This post is about designing a small protein that can hold on to a patch where grease and charge are closely mixed. The target is a bacterial acyltransferase, and the patch is built mostly from its strands. V5, I7, I13, F17 and I19 offer hydrophobic surface, while R12, K16, E18, K20, K21 and E34 bring charge, often right beside it. A binder has to cover the first group without leaving the second group unsatisfied. The exposed target backbone can also form hydrogen bonds.

The target sequence is: MDSNVSISPNVRITGKFEIKKGSSIAQNCTISGEKVGVFIGENVMIAPNVVIVAFNHIISNVDIPMNKQGNDEDAVIIEDDVWIASNCTISKGVIIGKGAVIASNTFVNKNIDPYTVVGGVPAKILKKRIH

The binder is a 65-residue miniprotein, and its starting sequence is: MKKKKFITPDGETVITVEFSDDGDLAVRVNDEDVSVTVNLGSDPDDYKVTAYDPDDEEIEIKEIN

Here is the predicted structure of the unmutated complex.
Amino acid sequence: MDSNVSISPNVRITGKFEIKKGSSIAQNCTISGEKVGVFIGENVMIAPNVVIVAFNHIISNVDIPMNKQGNDEDAVIIEDDVWIASNCTISKGVIIGKGAVIASNTFVNKNIDPYTVVGGVPAKILKKRIH
Amino acid sequence: MKKKKFITPDGETVITVEFSDDGDLAVRVNDEDVSVTVNLGSDPDDYKVTAYDPDDEEIEIKEIN
């Protein structure tokens, strides 16, 4: 049993990234922390093909090509005991609360409360794990 | 604590991989056009870092220190 971090093949990391003990990232994930960072807590499970990006391109000026407007950065924080199922996308500035479950094929663009199961595009609450 | 630092031949890109005493992992890449994989095998002392350009082509890196 690994008490440390497990990272599968083809996990691509750029920018600032931190992940705490007991957590695992399955294959073909992309994590772009930029200067602000992606921070993953303890005992987090990240399934295959998950994209986590701590930035968006700035698009507000229609007179300049978008690739010349720069980026808007906001850190991504994934708290302890979170499960992110396969093929999810996590947007900049999102905080996923302790014990949350992100169902397969979900787009997360807002904070997720602790112990909450979400799914869909964009993410909606499916149920709560605690009552 | 185990720390490895890598640099590209032109000296412009620095990659840092650090395992803390608590078993946490931190990765820092100072170049937005460079991405890395950190391949952790069954031996925590024997991991491999590989770097790539935006075209998904492997970039040569050299461990320093």

In the starting model, the binder's third strand runs along the target. L25, V27 and V29 make backbone hydrogen bonds to target I19, F17 and G15, and their side chains rest on the surface. V36, on the fourth strand, pairs with target I13 in the same way. Around target R12 sit the binder's S35, Y52 and D56.

Each round changed one or two residues of the parent sequence, the best design so far, and a change was kept only if it was predicted to do better. Every structure and every outcome here was computed; nothing has been tested at the bench, so read them all as predictions.

Round 1 tried L25K, and predicted affinity fell sharply. In the parent sequence, L25 nestled among target V5, I7 and I19, all aliphatic. With lysine, the binder could no longer be placed reliably on the target. A likely reason is that a charged amine has nothing to pair with in that greasy setting.

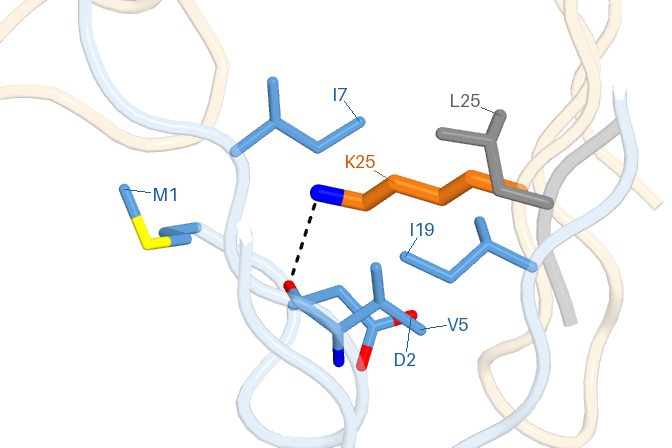
L25K in close-up, with the old side chain in gray, the new one in orange and target residues M1, D2, V5, I7 and I19 in blue. In every panel, a dashed line is a polar contact in that particular model; some don't hold up in repeat predictions, and the text doesn't count them.

Round 2 combined D24E with Y52V, a much poorer predicted binder than the parent sequence. D24 had lain against target K20 while its side chain hydrogen-bonded to the backbone of K21; Y52 had covered target R12. Neither contact could be traced in the new prediction, which gave no dependable placement. Glutamate keeps the charge but is longer, and valine gives up the aromatic ring. Either could have hurt, and the pair doesn't say which.

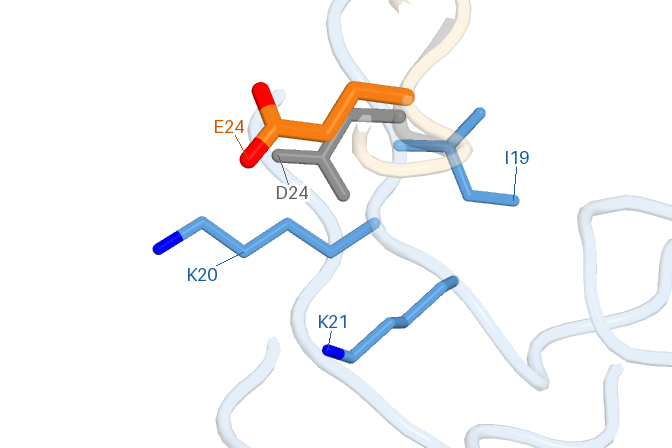
D24E in close-up, with target residues I19, K20 and K21.

Round 3 returned to the same aspartate with D24S, alongside T37V. The pair was predicted to destabilize the complex badly, so the parent sequence stayed. Serine is shorter and uncharged but can still hydrogen-bond. T37 had only slight contact with target N10, V11 and R12, and valine removes its hydroxyl. With the new binding position uncertain, the contacts don't reveal which mutation was at fault.

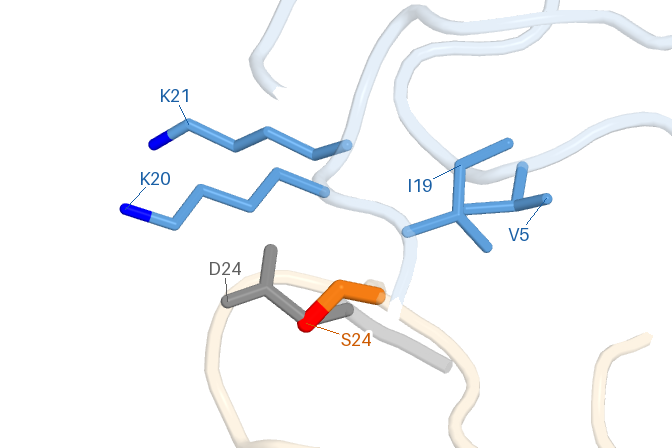
D24S laid onto the earlier design's pose, with target residues V5, I19, K20 and K21.

Round 4 paired G23H with D24E, and again predicted affinity dropped a long way. G23 had brushed target N4, V5 and K21, next door to D24 and its contacts with K20 and K21. Histidine puts a bulky ring where there had been no side chain at all, which may have crowded this edge. The longer acid at position 24 is an equally open suspect, and no trustworthy interface was left to examine.

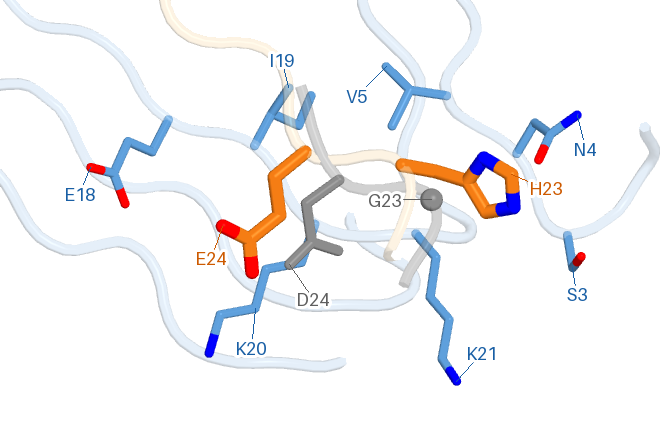
G23H and D24E in close-up, with target residues S3, N4, V5, E18, I19, K20 and K21.

Round 5 was a single mutation, D56F, and it made a far poorer predicted binder. D56 had formed a salt bridge with target R12. Phenylalanine has no charge to offer that arginine, and the prediction lost its grip on where the binder sits. Losing the ion pair is the simplest explanation.

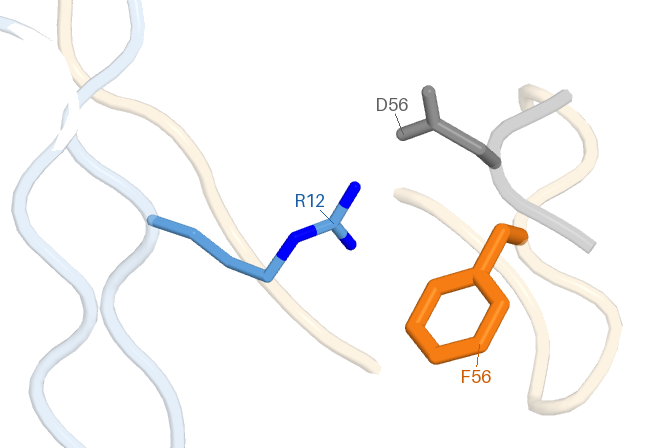
D56F in close-up, with target residue R12.

Round 6 tested R28F, and predicted affinity rose by a large margin. The old arginine had a mixed role: it made a salt bridge with target E18 but also lay against target K16, which carries the same positive charge. The new phenylalanine gave up the salt bridge and rested on target G15 and K16 instead. Relief from the like-charge clash, plus an aromatic surface over the lysine, probably outweighed the lost ion pair. The gain came even though L25 no longer touched target V5 and L40 no longer touched target I7. R28F was carried forward into a new parent sequence.

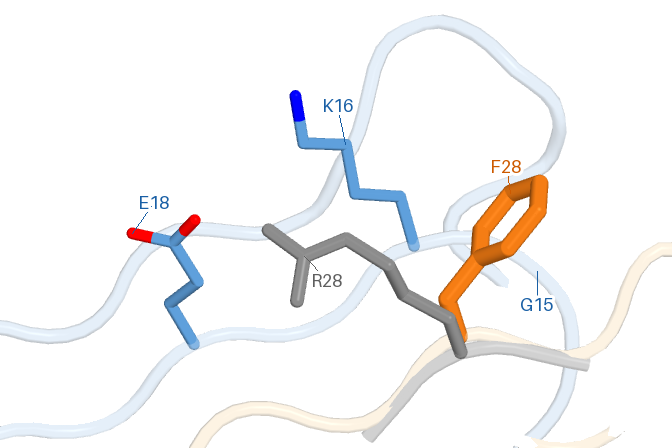
R28F in close-up, with target residues G15, K16 and E18.

Round 7 added A26N and V27L to that parent, and the result was predicted to bind far less well. V27 had sat against target I13 and F17 while its backbone paired with F17; A26 had only grazed F17 and E18. Leucine is still hydrophobic but larger than valine, so a poor fit is possible. Asparagine changed at the same time, though, and the binder's placement was too uncertain to separate the two.

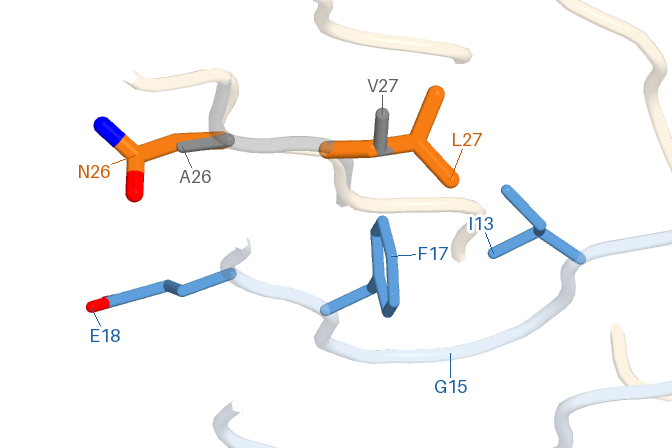
A26N and V27L in close-up, with target residues I13, G15, F17 and E18.

Round 8 brought V34N and Y52E together, a severe loss in predicted affinity. V34 had used its backbone to hydrogen-bond to target T14, something asparagine's backbone could in principle still do. Y52 had lain over target R12, where a glutamate might even look attractive on charge alone. The old contacts therefore don't explain the result, and the new ones were not reliably predicted.

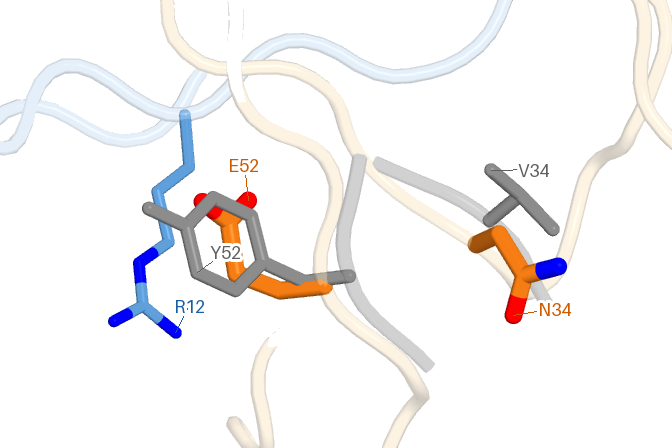
V34N and Y52E in close-up, with target residue R12.

Round 9 changed two neighbors, D24Q and L25W, and the complex was predicted to be much less stable. D24 still held target K20 and the backbone of K21 in the parent sequence, and L25 still covered target I7 and I19. Tryptophan is hydrophobic but far bulkier than leucine, while glutamine is longer than aspartate and uncharged. Excess size is a reasonable suspicion at both positions, though the pair cannot assign blame.

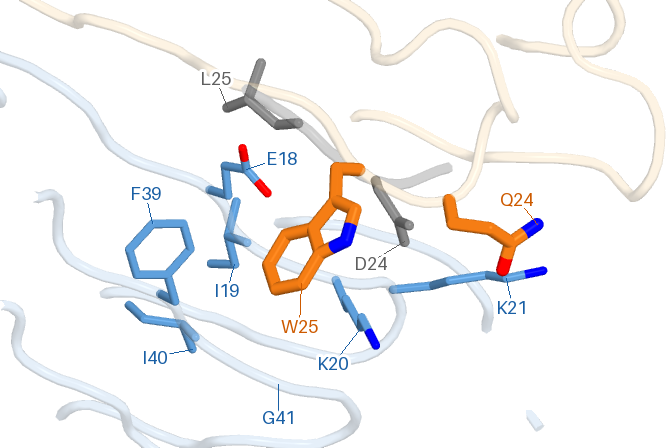
D24Q and L25W in close-up, with target residues E18, I19, K20, K21, F39, I40 and G41.

Round 10 put S35D with Y52F, and the pair came out far behind the parent sequence in predicted affinity. S35 had hydrogen-bonded to target R12 through its side chain, and Y52 lay against the same arginine. An added acid beside R12 sounds helpful, and phenylalanine keeps the aromatic ring, so the contacts offer no clear reason for so large a loss.

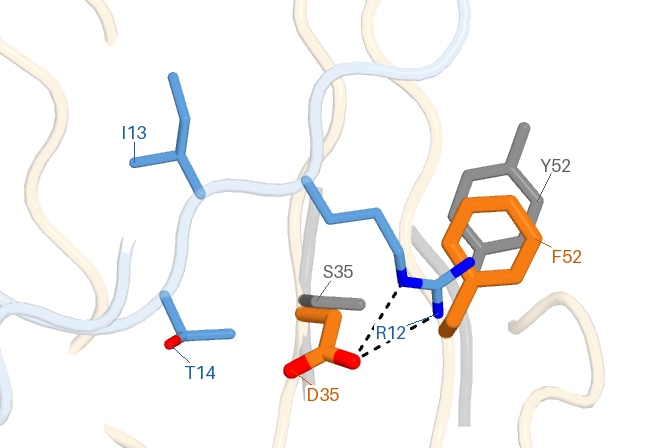
S35D and Y52F in close-up, with target residues R12, I13 and T14.

Round 11 was A26K alone, and predicted affinity was essentially unchanged. Alanine had made only passing contact with target F17 and E18; lysine reached over to lie against E18. The charges are opposite, but no salt bridge was predicted, which may be why the extra contact brought no benefit. The mutation was not carried forward.

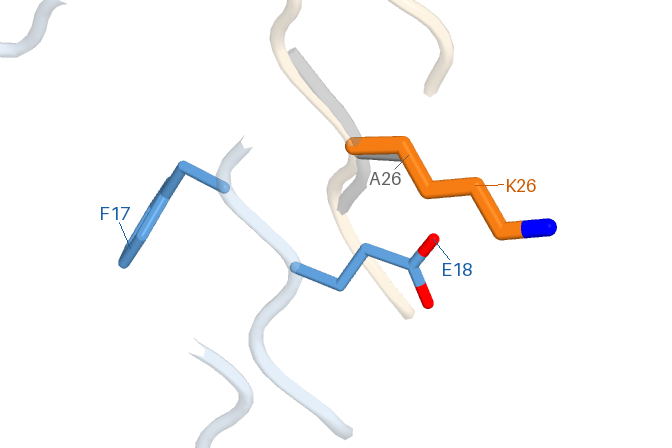
A26K in close-up, with target residues F17 and E18.

Round 12 tried V29L, a much poorer predicted binder. V29 had rested on target T14 while its backbone paired with G15. Leucine is just one carbon larger and equally greasy, but the prediction no longer settled on a dependable interface. The extra bulk may not fit there, though no new contacts were available to confirm it.

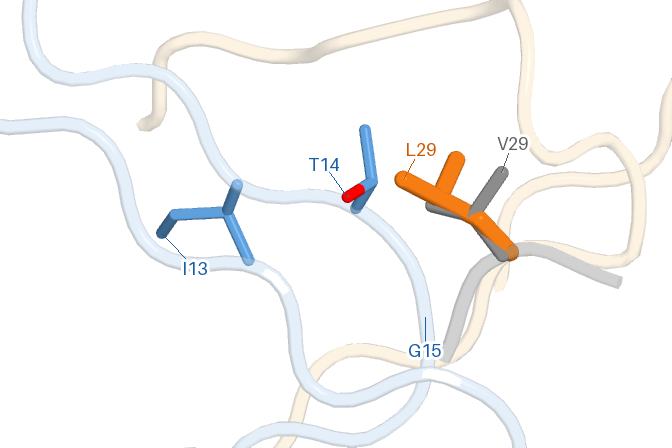
V29L in close-up, with target residues I13, T14 and G15.

Round 13 combined L25R with V36T, and predicted affinity fell steeply. L25 had covered target I7 and I19, and V36 had covered I13 while pairing with its backbone. Arginine brings a charge to an aliphatic surface, and threonine swaps a methyl group for a hydroxyl. Both make the binder more polar where it meets grease, but their separate costs are unknown.

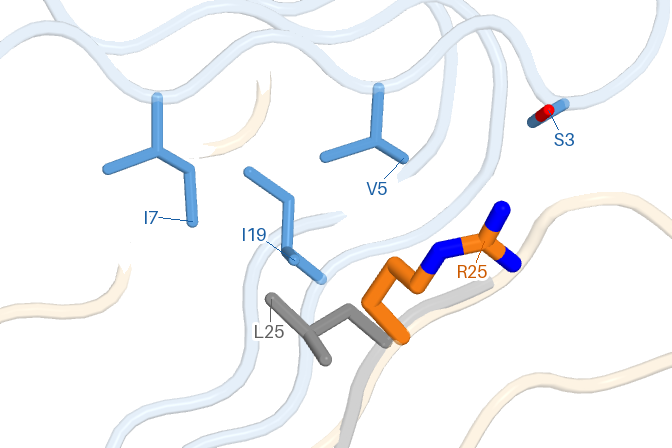
L25R in close-up, with target residues S3, V5, I7 and I19.

Round 14 tested L25Y by itself, and it too was predicted to weaken binding severely. Tyrosine has no charge, but it is larger than leucine and carries a polar hydroxyl. Either feature could suit target I7 and I19 badly, and the binder's position could not be predicted with any assurance.

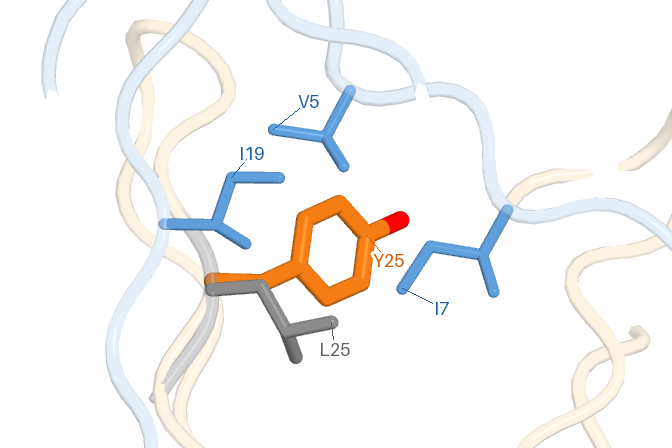
L25Y in close-up, with target residues V5, I7 and I19.

Round 15 paired L25R with D56Y, and the parent sequence remained far ahead in predicted affinity. The arginine again set a charge against target I7 and I19, while the tyrosine removed the acid that had bridged to target R12. Both losses are plausible causes, and the two cannot be weighed against each other here.

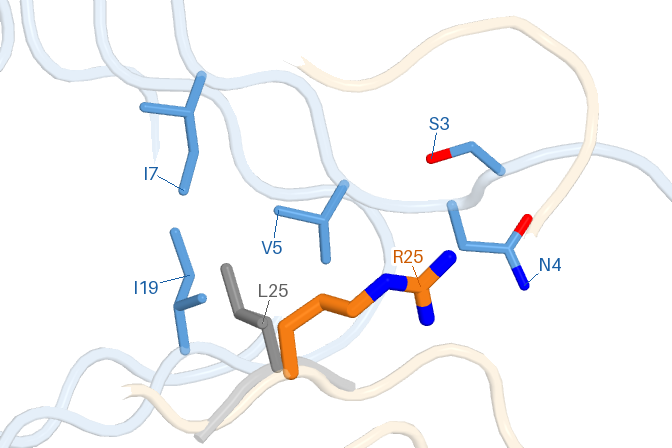
L25R in close-up, with target residues S3, N4, V5, I7 and I19.

Round 16 joined A26S to Y52P, and the complex was predicted to be strongly destabilized. A26 had little contact to lose. Y52 had its ring over target R12, and proline both removes that ring and tends to disrupt strands, so it is the likelier culprit. That remains a suspicion, because the mutations were not tried apart.

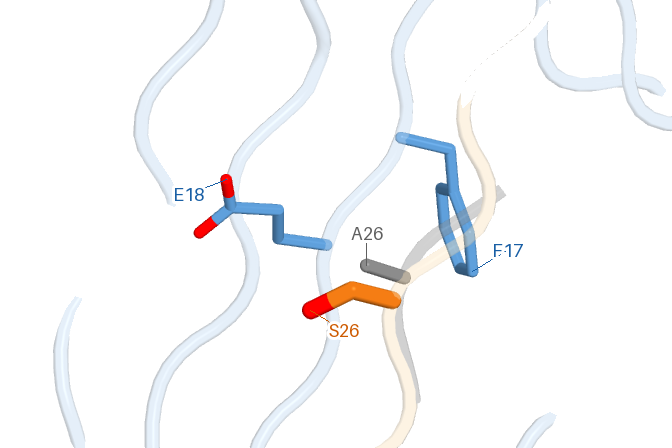
A26S in close-up, with target residues F17 and E18.

Round 17 combined D24S with Y47F, and this time predicted affinity rose plainly. Serine kept both of the aspartate's jobs, resting against target K20 and hydrogen-bonding through its side chain to the backbone of K21. Position 47 had no steady target contact before or after. Nearby, the binder's F19 now touched target N4, and G23 gained a backbone hydrogen bond with V5. Those additions may account for the gain, but neither mutation can be credited alone. D24S had failed beside T37V in the earlier parent, so partner or background evidently matters. Both changes were carried forward.

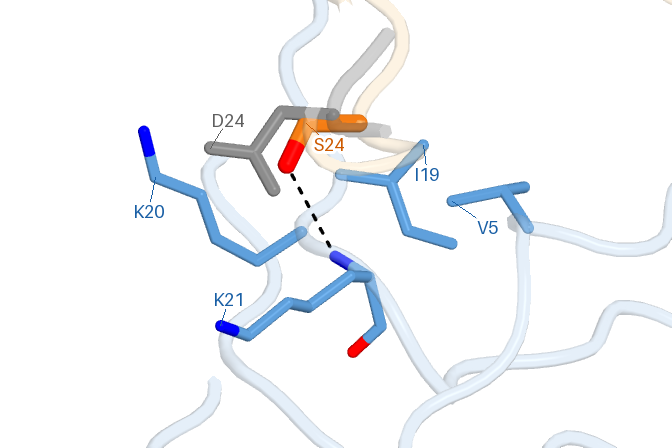
D24S in close-up, with target residues V5, I19, K20 and K21.

Round 18 repeated V29L in this newer parent, and predicted affinity again fell sharply. This time the interface could be read. Leucine still lay against target T14 and kept its backbone pairing with G15, so the damage appeared elsewhere: F28 lost its contact with target G15, and the backbone of D31 lost its hydrogen bond to T14. The binder's E32 also moved against target E34 and close to E73, both of like charge. Those shifts fit a weaker complex, though they may not explain the full size of the drop.

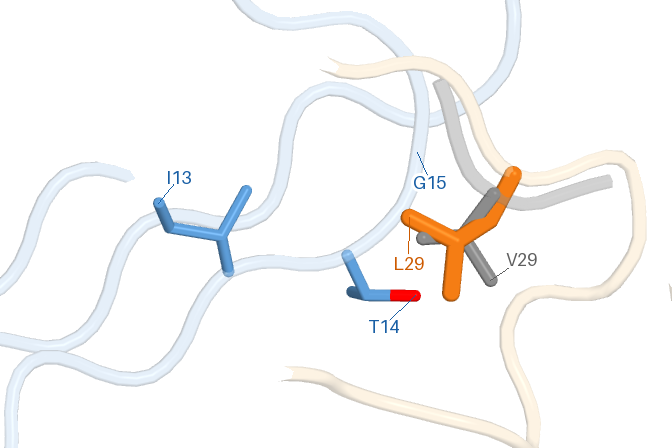
V29L in close-up, with target residues I13, T14 and G15.

Round 19 tried D31N with Y52F, and the prediction was about level with the parent sequence. The backbone of residue 31 kept its hydrogen bond to target T14, which doesn't depend on the side chain. Phenylalanine still covered target R12, suggesting that the ring matters more there than tyrosine's hydroxyl. With no clear gain, the parent sequence was kept.

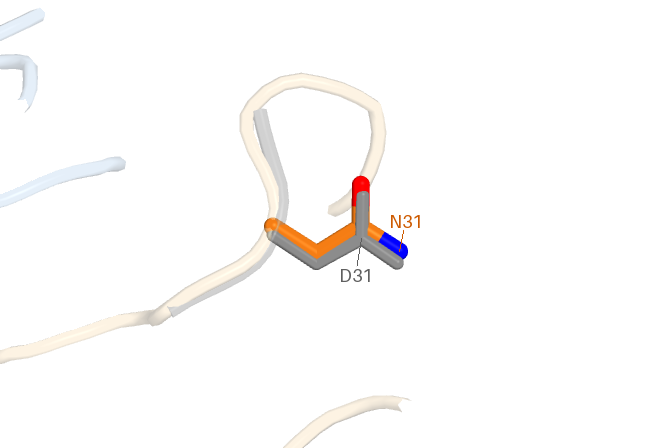
D31N in close-up, where no target residue is close enough to be drawn.

The best design overall is therefore the one from round 17, carrying R28F, D24S and Y47F, and its predicted affinity is far above that of the starting design. Its sequence is: MKKKKFITPDGETVITVEFSDDGSLAVFVNDEDVSVTVNLGSDPDDFKVTAYDPDDEEIEIKEIN

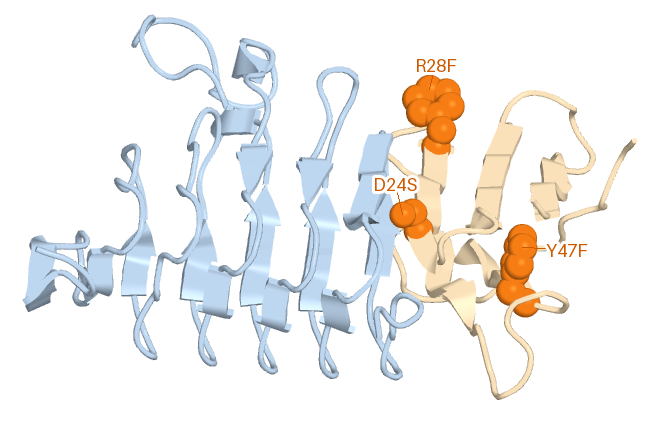
The whole final complex, with the target in pale blue, the binder in pale orange, and the changed side chains at positions 24, 28 and 47 as orange spheres.

What, then, does this target want from a binder? The predictions favor a strand that pairs with the target's backbone and carries compact hydrophobic side chains. Position 25 is the strictest: leucine suits target I7 and I19, while lysine and tyrosine each failed alone, and arginine and tryptophan failed in pairs. Avoid charge and extra bulk there. At position 29, valine is favored over leucine, which lost in two different parents. Valine also looks sensible at 27 and 36, facing target F17 and I13, but the alternatives there were only tested alongside other changes.

Beside target K16, position 28 favors an aromatic, uncharged side chain over arginine. At position 24, a short side chain that can hydrogen-bond to the backbone of target K21 looks best. Serine was in the winning pair, though it also appeared in a losing one, and the longer glutamate and glutamine appeared only in losing pairs.

Target R12 wants an acid at position 56, where phenylalanine alone was costly, and probably an aromatic ring at 52, where phenylalanine was tolerated in one pair. Keeping serine at 35 is the cautious choice, since aspartate was tried only in a losing pair. Position 26 is more forgiving, at least of lysine, but filling it brought no predicted gain. The broad lesson is to match grease with grease of the right size, keep like charges apart, and not assume that an added contact means tighter binding.